A binder for this site on dynein light chain must settle on a surface where polar and charged side chains lie beside aromatic rings. Covering the rings frees them from water, but each polar group buried along the way needs a new partner. Here the binder is a nanobody, and each trial modifies the running best. All structures and binding effects are computed estimates that only experiment could confirm.

Target sequence: MNSESKPILKASDISDKLREEIFQITQQAISSNELERDMASTIKKQLDTQFGPTWHVIVGKNFGSYVTHEKGYFLYFYIGPLAFLVFKTA

Starting nanobody: QVQLVETGGGLVQAGGSLRLSCAASGNISSLNSMGWYRQAPGKQRELVAAIHISGNTYYADSVQGRFTISRDNAKNAVYLQMNSLTPEDTAVYFCNAVRVSRGDPSDAEKYWGQGTQVTVSS

A model of the two together, with the target as the first chain:
């Protein structure tokens, strides 16, 4: 996994500022972790701690998804072969 | 605006301990999270530890079990107790705070201290 790969945005309902924060957190998580589960855990914990609960993160190479999220807190993007689904609920 | 002032950095031998302190001043309402980042030469800046106003904490794997973050909400201060230090912990440590007004992360603002050097010699 190359953490230097540029994120490729697929879907969003989120401010530009928060999107960039999530991208930075995600790139660090990729550089620090080998397992997708550990990447997801790291991203979720950092978001909850820095911005407040409740965030959810799914990381994988191939998955379908359909979720309900708080308006303004949804981001779906790729870095390299990995997809990242990041969203907040109440 | 928010000003962050770090203290407690310095030189310490391996196996030793240091306690970093950071006090926030200025417009300190709604400081949701406080924490510590570090940057060693030639490395990316990394989040070391953070603590939410509710008490929830995050630690990087490299420091888990050795470092403890705590927060005094009344003083708007955060502390990092660093035990069992190794030369790999040598870095500039930056205090960080995140304001989240009205529970809205979209309006979050991040603030940074100027950094304090921690040097761990063998």
């Amino acid at each position: 996994m190359n953490s230097e790969s540029k994120p490729i945005l697929k879907a969003s309902d989120i401010s530009d500022k928060l999107r960039e924060e999530i991208f930075q957190i995600t790139q660090q998580a990729i550089s620090s972790n080998e397992l997708e589960r550990d990447m997801a855990s790291t991203i979720k914990k950092q978001l909850d701690t820095q911005f407040g609960p409740t965030w959810h993160v799914i990381v994988g190479k191939n998955f379908g998804s359909y979720v309900t999220h708080e308006k303004g807190y949804f981001l779906y993007f790729y870095i390299g072969p990995l997809a990242f689904l990041v969203f907040k609920t109440a | 605006q928010v000003q962050l002032v770090e203290t407690g950095g310095g030189l310490v031998q391996a196996g030793g301990s240091l306690r970093l302190s950071c006090a926030a001043s200025g417009n300190i309402s709604s400081l949701n999270s406080m924490g510590w980042y570090r940057q060693a030469p030639g490395k990316q800046r990394e989040l070391v530890a953070a603590i939410h106003i509710s008490g929830n904490t995050y630690y990087a794997d490299s420091v888990q079990g050795r470092f403890t973050i705590s927060r005094d909400n009344a003083k708007n201060a955060v502390y990092l107790q660093m035990n069992s230090l190794t030369p790999e912990d040598t870095a500039v440590y930056f205090c960080n705070a995140v304001r989240v007004s009205r529970g809205d992360p979209s309006d979050a603002e991040k603030y940074w201290g100027q950094g304090t050097q921690v040097t761990v010699s063998s």

Residues are numbered sequentially along each chain, not by an antibody scheme. Initially the binder's CDR1 and CDR2 loops meet the target's helix around Gln46 and Thr49, while CDR3 reaches the target's Phe51, Trp55, Tyr73 and Glu21.

## Trial 1: Val98Leu + Ser106Ala

The Val98Leu + Ser106Ala variant shows poorer predicted binding, so the starting design stays. In CDR3, Leu98 keeps valine's contact with the target's Phe51 and adds Gln50, while position 106 remains peripheral. However, the binder's Val100 leaves Phe51 and its Lys110 loses a hydrogen bond to Gln50. The larger leucine may displace its neighbours, though neither substitution is tested alone.

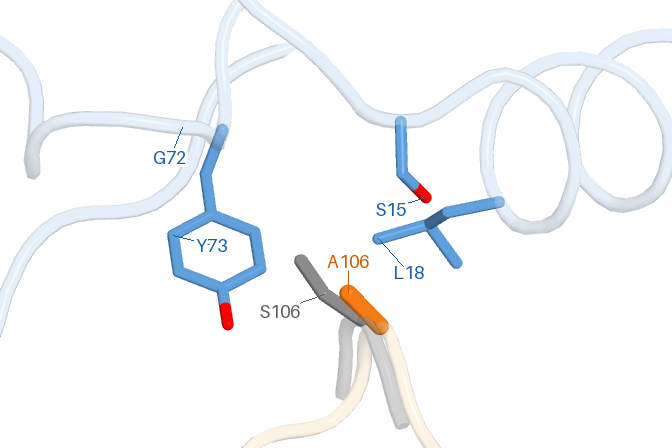
Ser106Ala near the target's Ser15, Leu18 and Tyr73, with the old side chain gray, the new one orange and target residues blue. Each close-up shows one of several predicted models, with close polar atoms joined by dashes; the text counts only contacts that most of the models share.

## Trial 2: Ser101Pro + Pro105Met

With Ser101Pro + Pro105Met, the binder is predicted to hold the target more firmly, and this becomes the running best. Met105 retains proline's packing on the target's Phe51, Trp55, Tyr73 and Lys88, adds Gly52, and forms a backbone hydrogen bond to Tyr73. A flexible, nonpolar chain plausibly suits this aromatic patch. Position 101 makes no steady contact before or after, but proline could stiffen CDR3, so the credit cannot be divided.

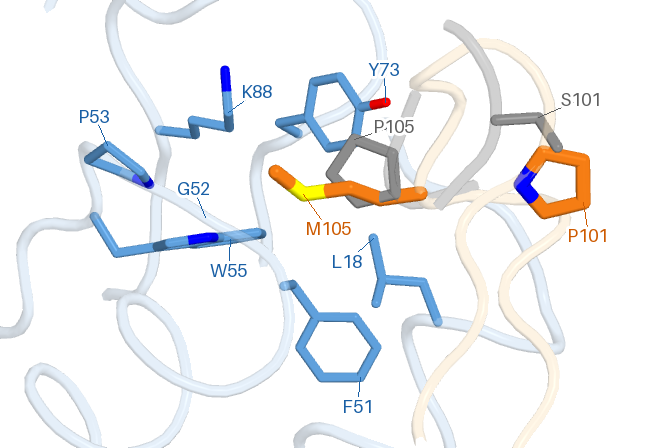
Ser101Pro + Pro105Met, with the target's Phe51, Trp55, Tyr73 and Lys88.

## Trial 3: Val98Gly + Ser106Asp

Modelled with the target, Val98Gly + Ser106Asp appears to be a much weaker binder and is dropped. No reliable pose emerges, so its contacts are unknown. Glycine removes the side chain that rested on the target's Phe51 and may loosen CDR3, while aspartate adds charge at the interface edge.

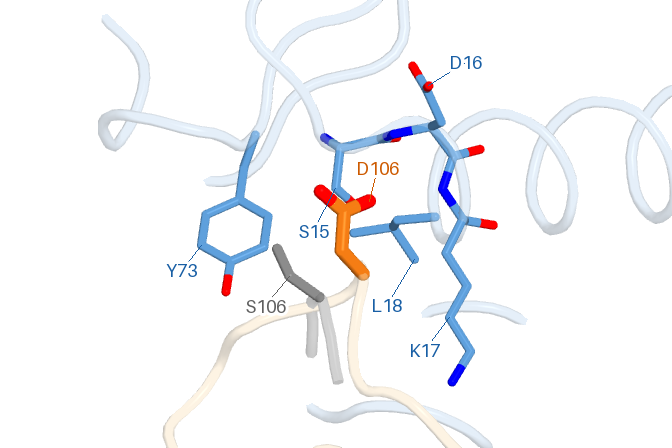
Ser106Asp near the target's Ser15, Asp16 and Lys17, superimposed on the earlier pose.

## Trial 4: Tyr58Glu

The Tyr58Glu variant's affinity is estimated to be far lower than that of the running best, which stays. In CDR2, tyrosine lay against the target's Lys45, Gln46 and Thr49 and hydrogen-bonded to Gln46. With glutamate, the complex cannot be modelled confidently. A carboxylate seems a poor replacement for a broad ring, even with a lysine nearby.

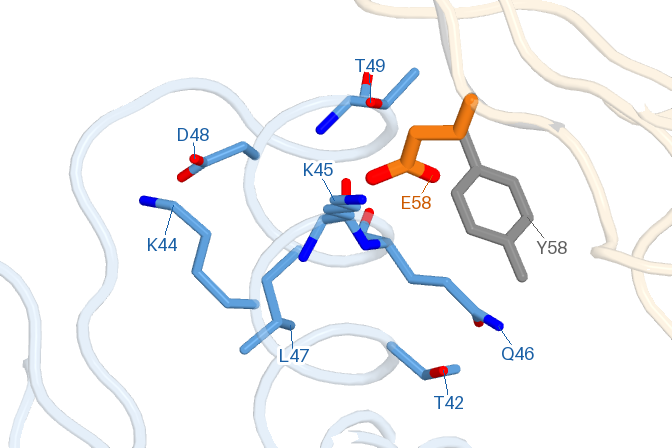
Tyr58Glu overlaid on the earlier pose, beside the target's Lys45, Gln46 and Thr49.

## Trial 5: Tyr58Trp + Val98Gln

Tyr58Trp + Val98Gln shows much poorer predicted binding and is set aside. Trp58 preserves the ring packing and trades the hydrogen bond to the target's Gln46 for bonds to Thr42. Gln98 still touches the target's Phe51 and bonds to the Gln50 backbone, but the binder's Asn32 and Ser33 lose their backbone partners at Phe51 and Gln50. Extra bulk or a buried amide could be responsible; new hydrogen bonds need not yield a net gain.

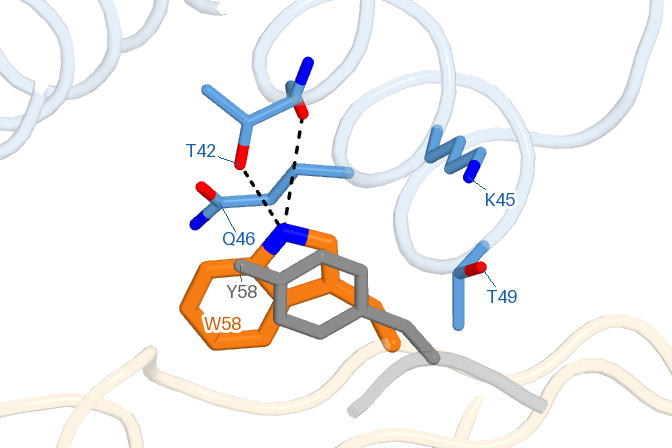
Tyr58Trp with the target's Thr42, Lys45, Gln46 and Thr49.

## Trial 6: Val98Asn + Met105Gln

With Val98Asn + Met105Gln, the binder is expected to hold the target far less firmly, and the pair is discarded. No dependable pose is found. Both original side chains covered the target's Phe51, and their replacements, though similar in size, carry amides that are probably costly to strip of water there.

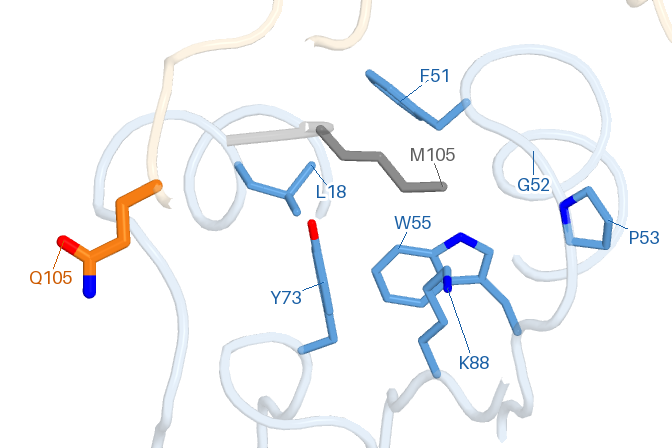
Met105Gln placed on the earlier pose, among the target's Phe51, Trp55 and Tyr73.

## Trial 7: Asn32Tyr + His52Arg

The modelled Asn32Tyr + His52Arg variant is seemingly a far weaker binder and is not retained. The binder's Asn32 had hydrogen-bonded to the target backbone at Gln50 and Phe51, and its His52 had rested on the target's Thr49 and Gly52. Either larger residue might crowd this close approach, but without a trustworthy pose that remains conjecture.

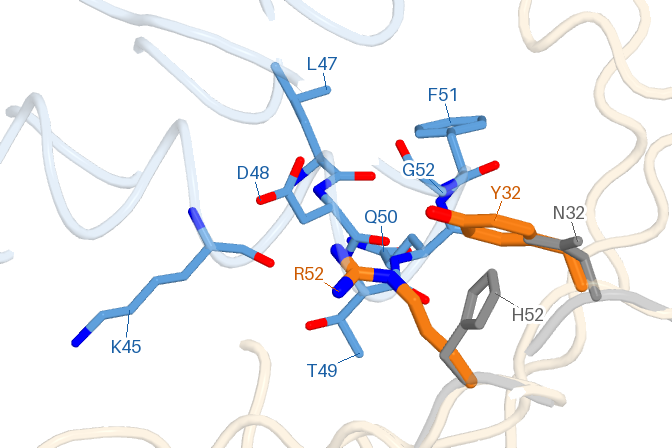
Asn32Tyr + His52Arg laid onto the earlier pose, near the target's Thr49, Gln50, Phe51 and Gly52.

## Trial 8: His52Ser + Ser106Asp

The affinity of His52Ser + Ser106Asp is estimated to be far below that of the running best, which stands. Ser52 touches the target's Thr49 but no longer reaches Gly52. Asp106 gains hydrogen bonds to the target's Ser15 and Lys17, yet the binder's Ser33, Tyr58 and Met105 all lose hydrogen bonds. Bonds at the edge apparently fail to compensate for a disturbed centre.

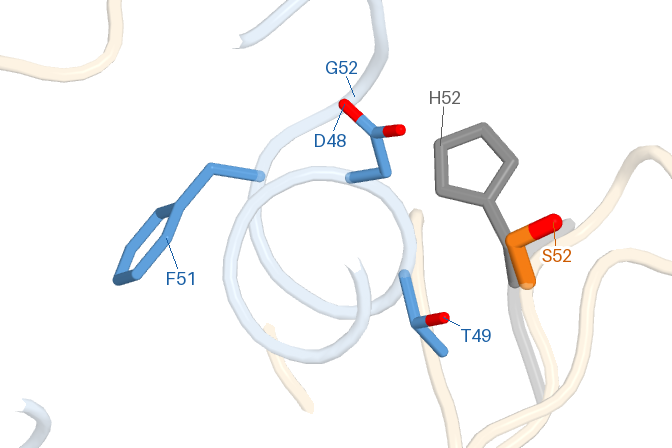
His52Ser beside the target's Thr49 and Gly52.

## Trial 9: Tyr58Phe

The Tyr58Phe variant shows better predicted binding and becomes the running best. Removing the hydroxyl sacrifices the hydrogen bond to the target's Gln46, but the ring still lies on Lys45, Gln46 and Thr49 and now also contacts Thr42. The ring's fit against the nonpolar parts of these side chains seems to matter more than the bond.

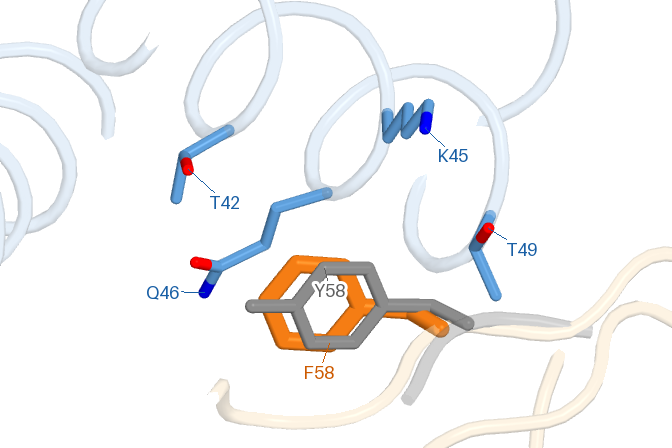
Tyr58Phe against the target's Thr42, Lys45, Gln46 and Thr49.

## Trial 10: Lys110Thr

With Lys110Thr, the binder is predicted to hold the target less firmly, so lysine stays. This CDR3 lysine formed a salt bridge with the target's Glu21. Short, neutral threonine only grazes the glutamate, and the lost interaction is the likely cost.

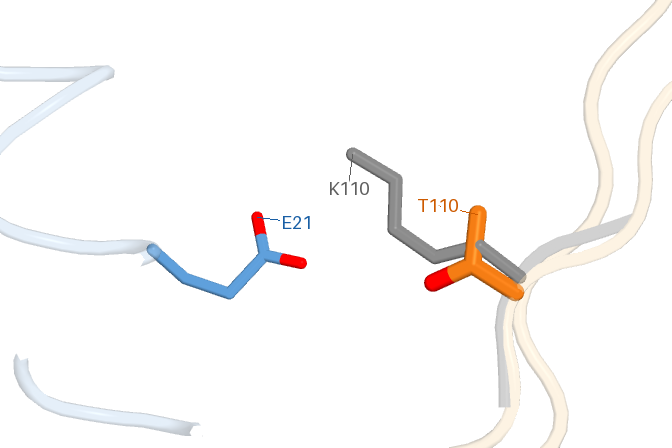
Lys110Thr opposite the target's Glu21.

## Trial 11: Thr57Tyr

In the modelled complex, Thr57Tyr appears to be a weaker binder and is not adopted. Either residue at this CDR2 position merely brushes the target's Thr49, so the ring gains no packing. The binder's Ser33 switches its hydrogen bond from the backbone of Gln50 to that of Thr49, but the contacts give no clear explanation.

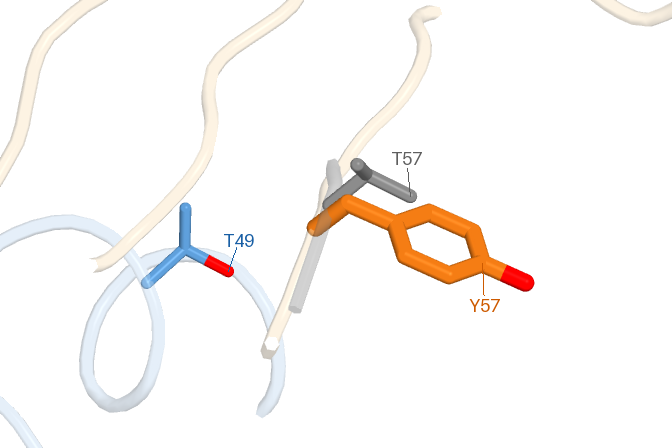
Thr57Tyr near the target's Thr49.

## Trial 12: Phe58Leu

The Phe58Leu variant's estimated affinity is far lower than that of the running best, so phenylalanine remains. Leucine keeps the target's Lys45, Gln46 and Thr49 but loses Thr42, and the binder's Asn32 and Ser33 lose their bonds to the Gln50 backbone. Hydrophobicity alone appears insufficient: this helix face seems to need a flat ring.

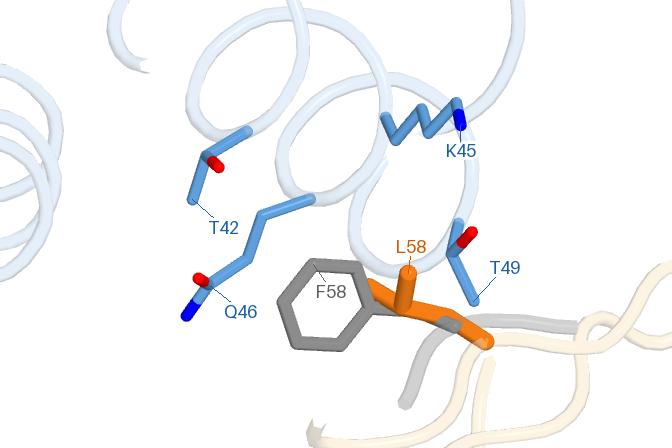
Phe58Leu with the target's Thr42, Lys45, Gln46 and Thr49.

## Trial 13: Asn96Arg + Gly103Arg

Asn96Arg + Gly103Arg shows much poorer predicted binding and is dropped. The original CDR3 residues had only glancing contact with the target's Gln50 and Tyr73, respectively, and the variant has no convincing pose. Long, charged side chains may crowd the interface, or losing glycine may distort the loop.

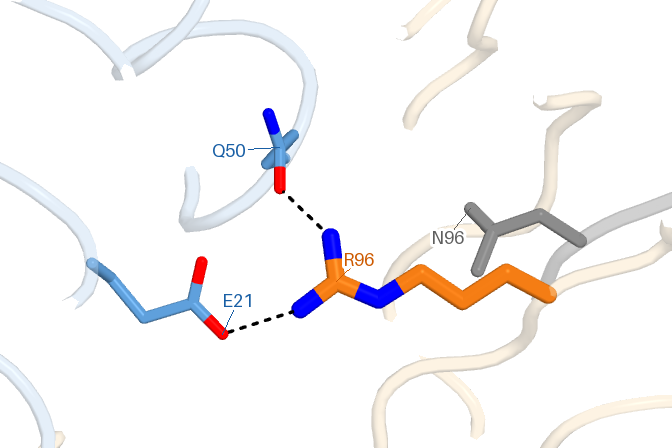
Asn96Arg superimposed on the earlier pose, near the target's Glu21 and Gln50.

## Trial 14: Leu31Phe + Ala108Phe

With Leu31Phe + Ala108Phe, the binder is predicted to grip the target more firmly, and both substitutions enter the running best. Phe108 keeps alanine's backbone hydrogen bond to the target's Lys17 and its contact with Phe51, and now also packs against Lys17, Leu18 and Glu21. Filling this space may outweigh the backbone bonds that the binder's Asn32 loses. Position 31 in CDR1 has no steady contact either way, though an indirect contribution is possible.

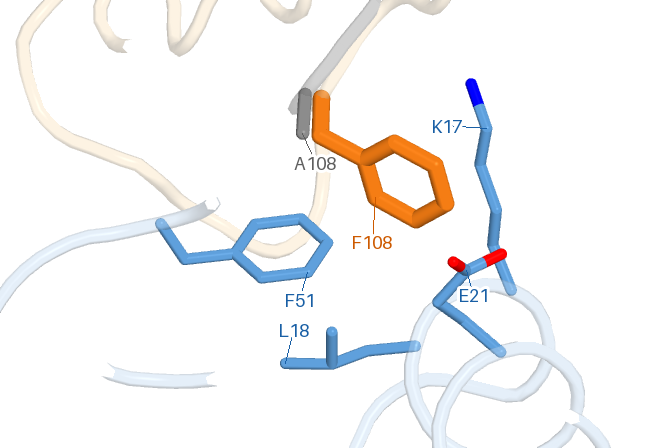
Ala108Phe among the target's Lys17, Leu18, Glu21 and Phe51.

## Trial 15: Ser33Glu

Modelled in the complex, Ser33Glu is seemingly a much weaker binder, so serine stays. Glutamate lies against the target's Thr49 and Gln50 but loses serine's hydrogen bond to the Gln50 backbone. The binder's framework Tyr37 also loses its bond to Gln50, and its Val98 leaves Phe51. This CDR1 position is probably too confined for a long, charged group.

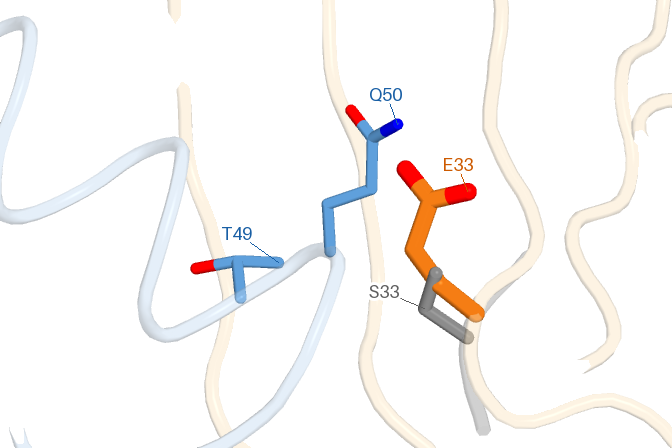
Ser33Glu beside the target's Thr49 and Gln50.

## Trial 16: Asp104Ile

The Asp104Ile variant's affinity is estimated to be close to that of the running best, which is kept. Both residues only skim the target's Tyr73, although the binder's His52 loses contact with the target's Gly52. A nonpolar side chain seems to offer little where it has almost nothing to cover.

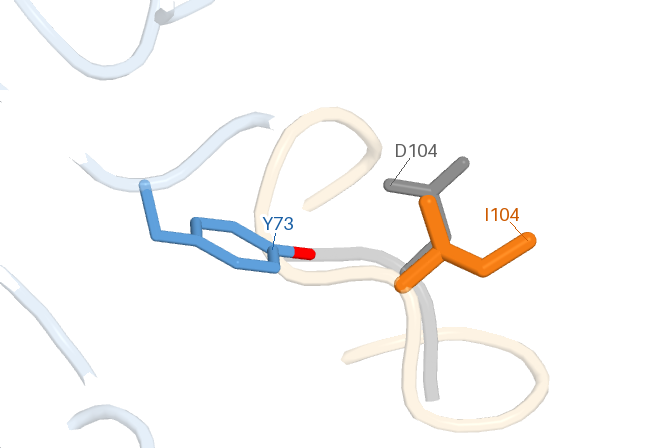
Asp104Ile near the target's Tyr73.

## Trial 17: Met105Pro + Lys110Phe

Met105Pro + Lys110Phe shows essentially unchanged predicted binding and is not carried forward. Pro105 keeps the target's Phe51, Tyr73 and Lys88 but gives up Gly52, Trp55 and the backbone bond to Tyr73. Phe110 replaces the salt bridge with packing on the target's Glu21 and Phe51, while the binder's Val100 returns to Phe51 and its Asp104 bonds to Tyr73. Gains and losses may roughly cancel.

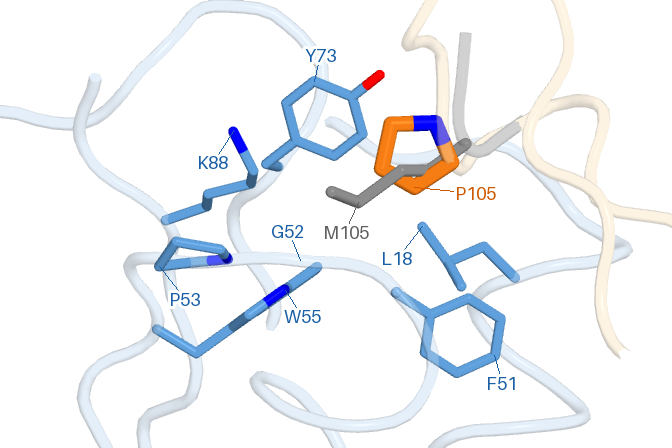
Met105Pro with the target's Phe51, Trp55, Tyr73 and Lys88.

## What the target asks of a binder

The best design overall comes from trial 14 and carries Leu31Phe + Tyr58Phe + Ser101Pro + Pro105Met + Ala108Phe. Its interface is modelled with confidence, and its predicted binding is far better than that of the starting design.

Final nanobody: QVQLVETGGGLVQAGGSLRLSCAASGNISSFNSMGWYRQAPGKQRELVAAIHISGNTFYADSVQGRFTISRDNAKNAVYLQMNSLTPEDTAVYFCNAVRVPRGDMSDFEKYWGQGTQVTVSS

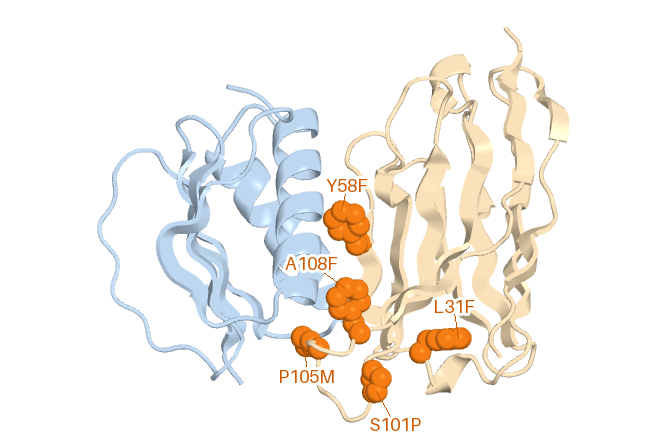
The final complex, with the target pale blue, the binder pale orange and side chains that differ from the start as orange spheres.

The predictions favor nonpolar cover around the target's Phe51, supplied by the binder's compact Val98, flexible Met105 and aromatic Phe108, although these positions were only varied alongside others. The clearest preference is for phenylalanine at binder position 58, lying along the target's helix from Thr42 to Thr49, with the binder's Leu47 and His52 packing nearby.

Among polar contacts, they favor a small Ser33 and the framework Tyr37, both bonding to the target's Gln50. The binder's Lys110 pairs with the target's Glu21, though a ring that packs there may also serve.

They disfavor glutamate at binder positions 33 and 58, leucine at 58 and threonine at 110. Paired substitutions also caution against polar residues at 98 and 105, replacing His52, and adding bulk or charge at the margins without a surface or partner to receive it.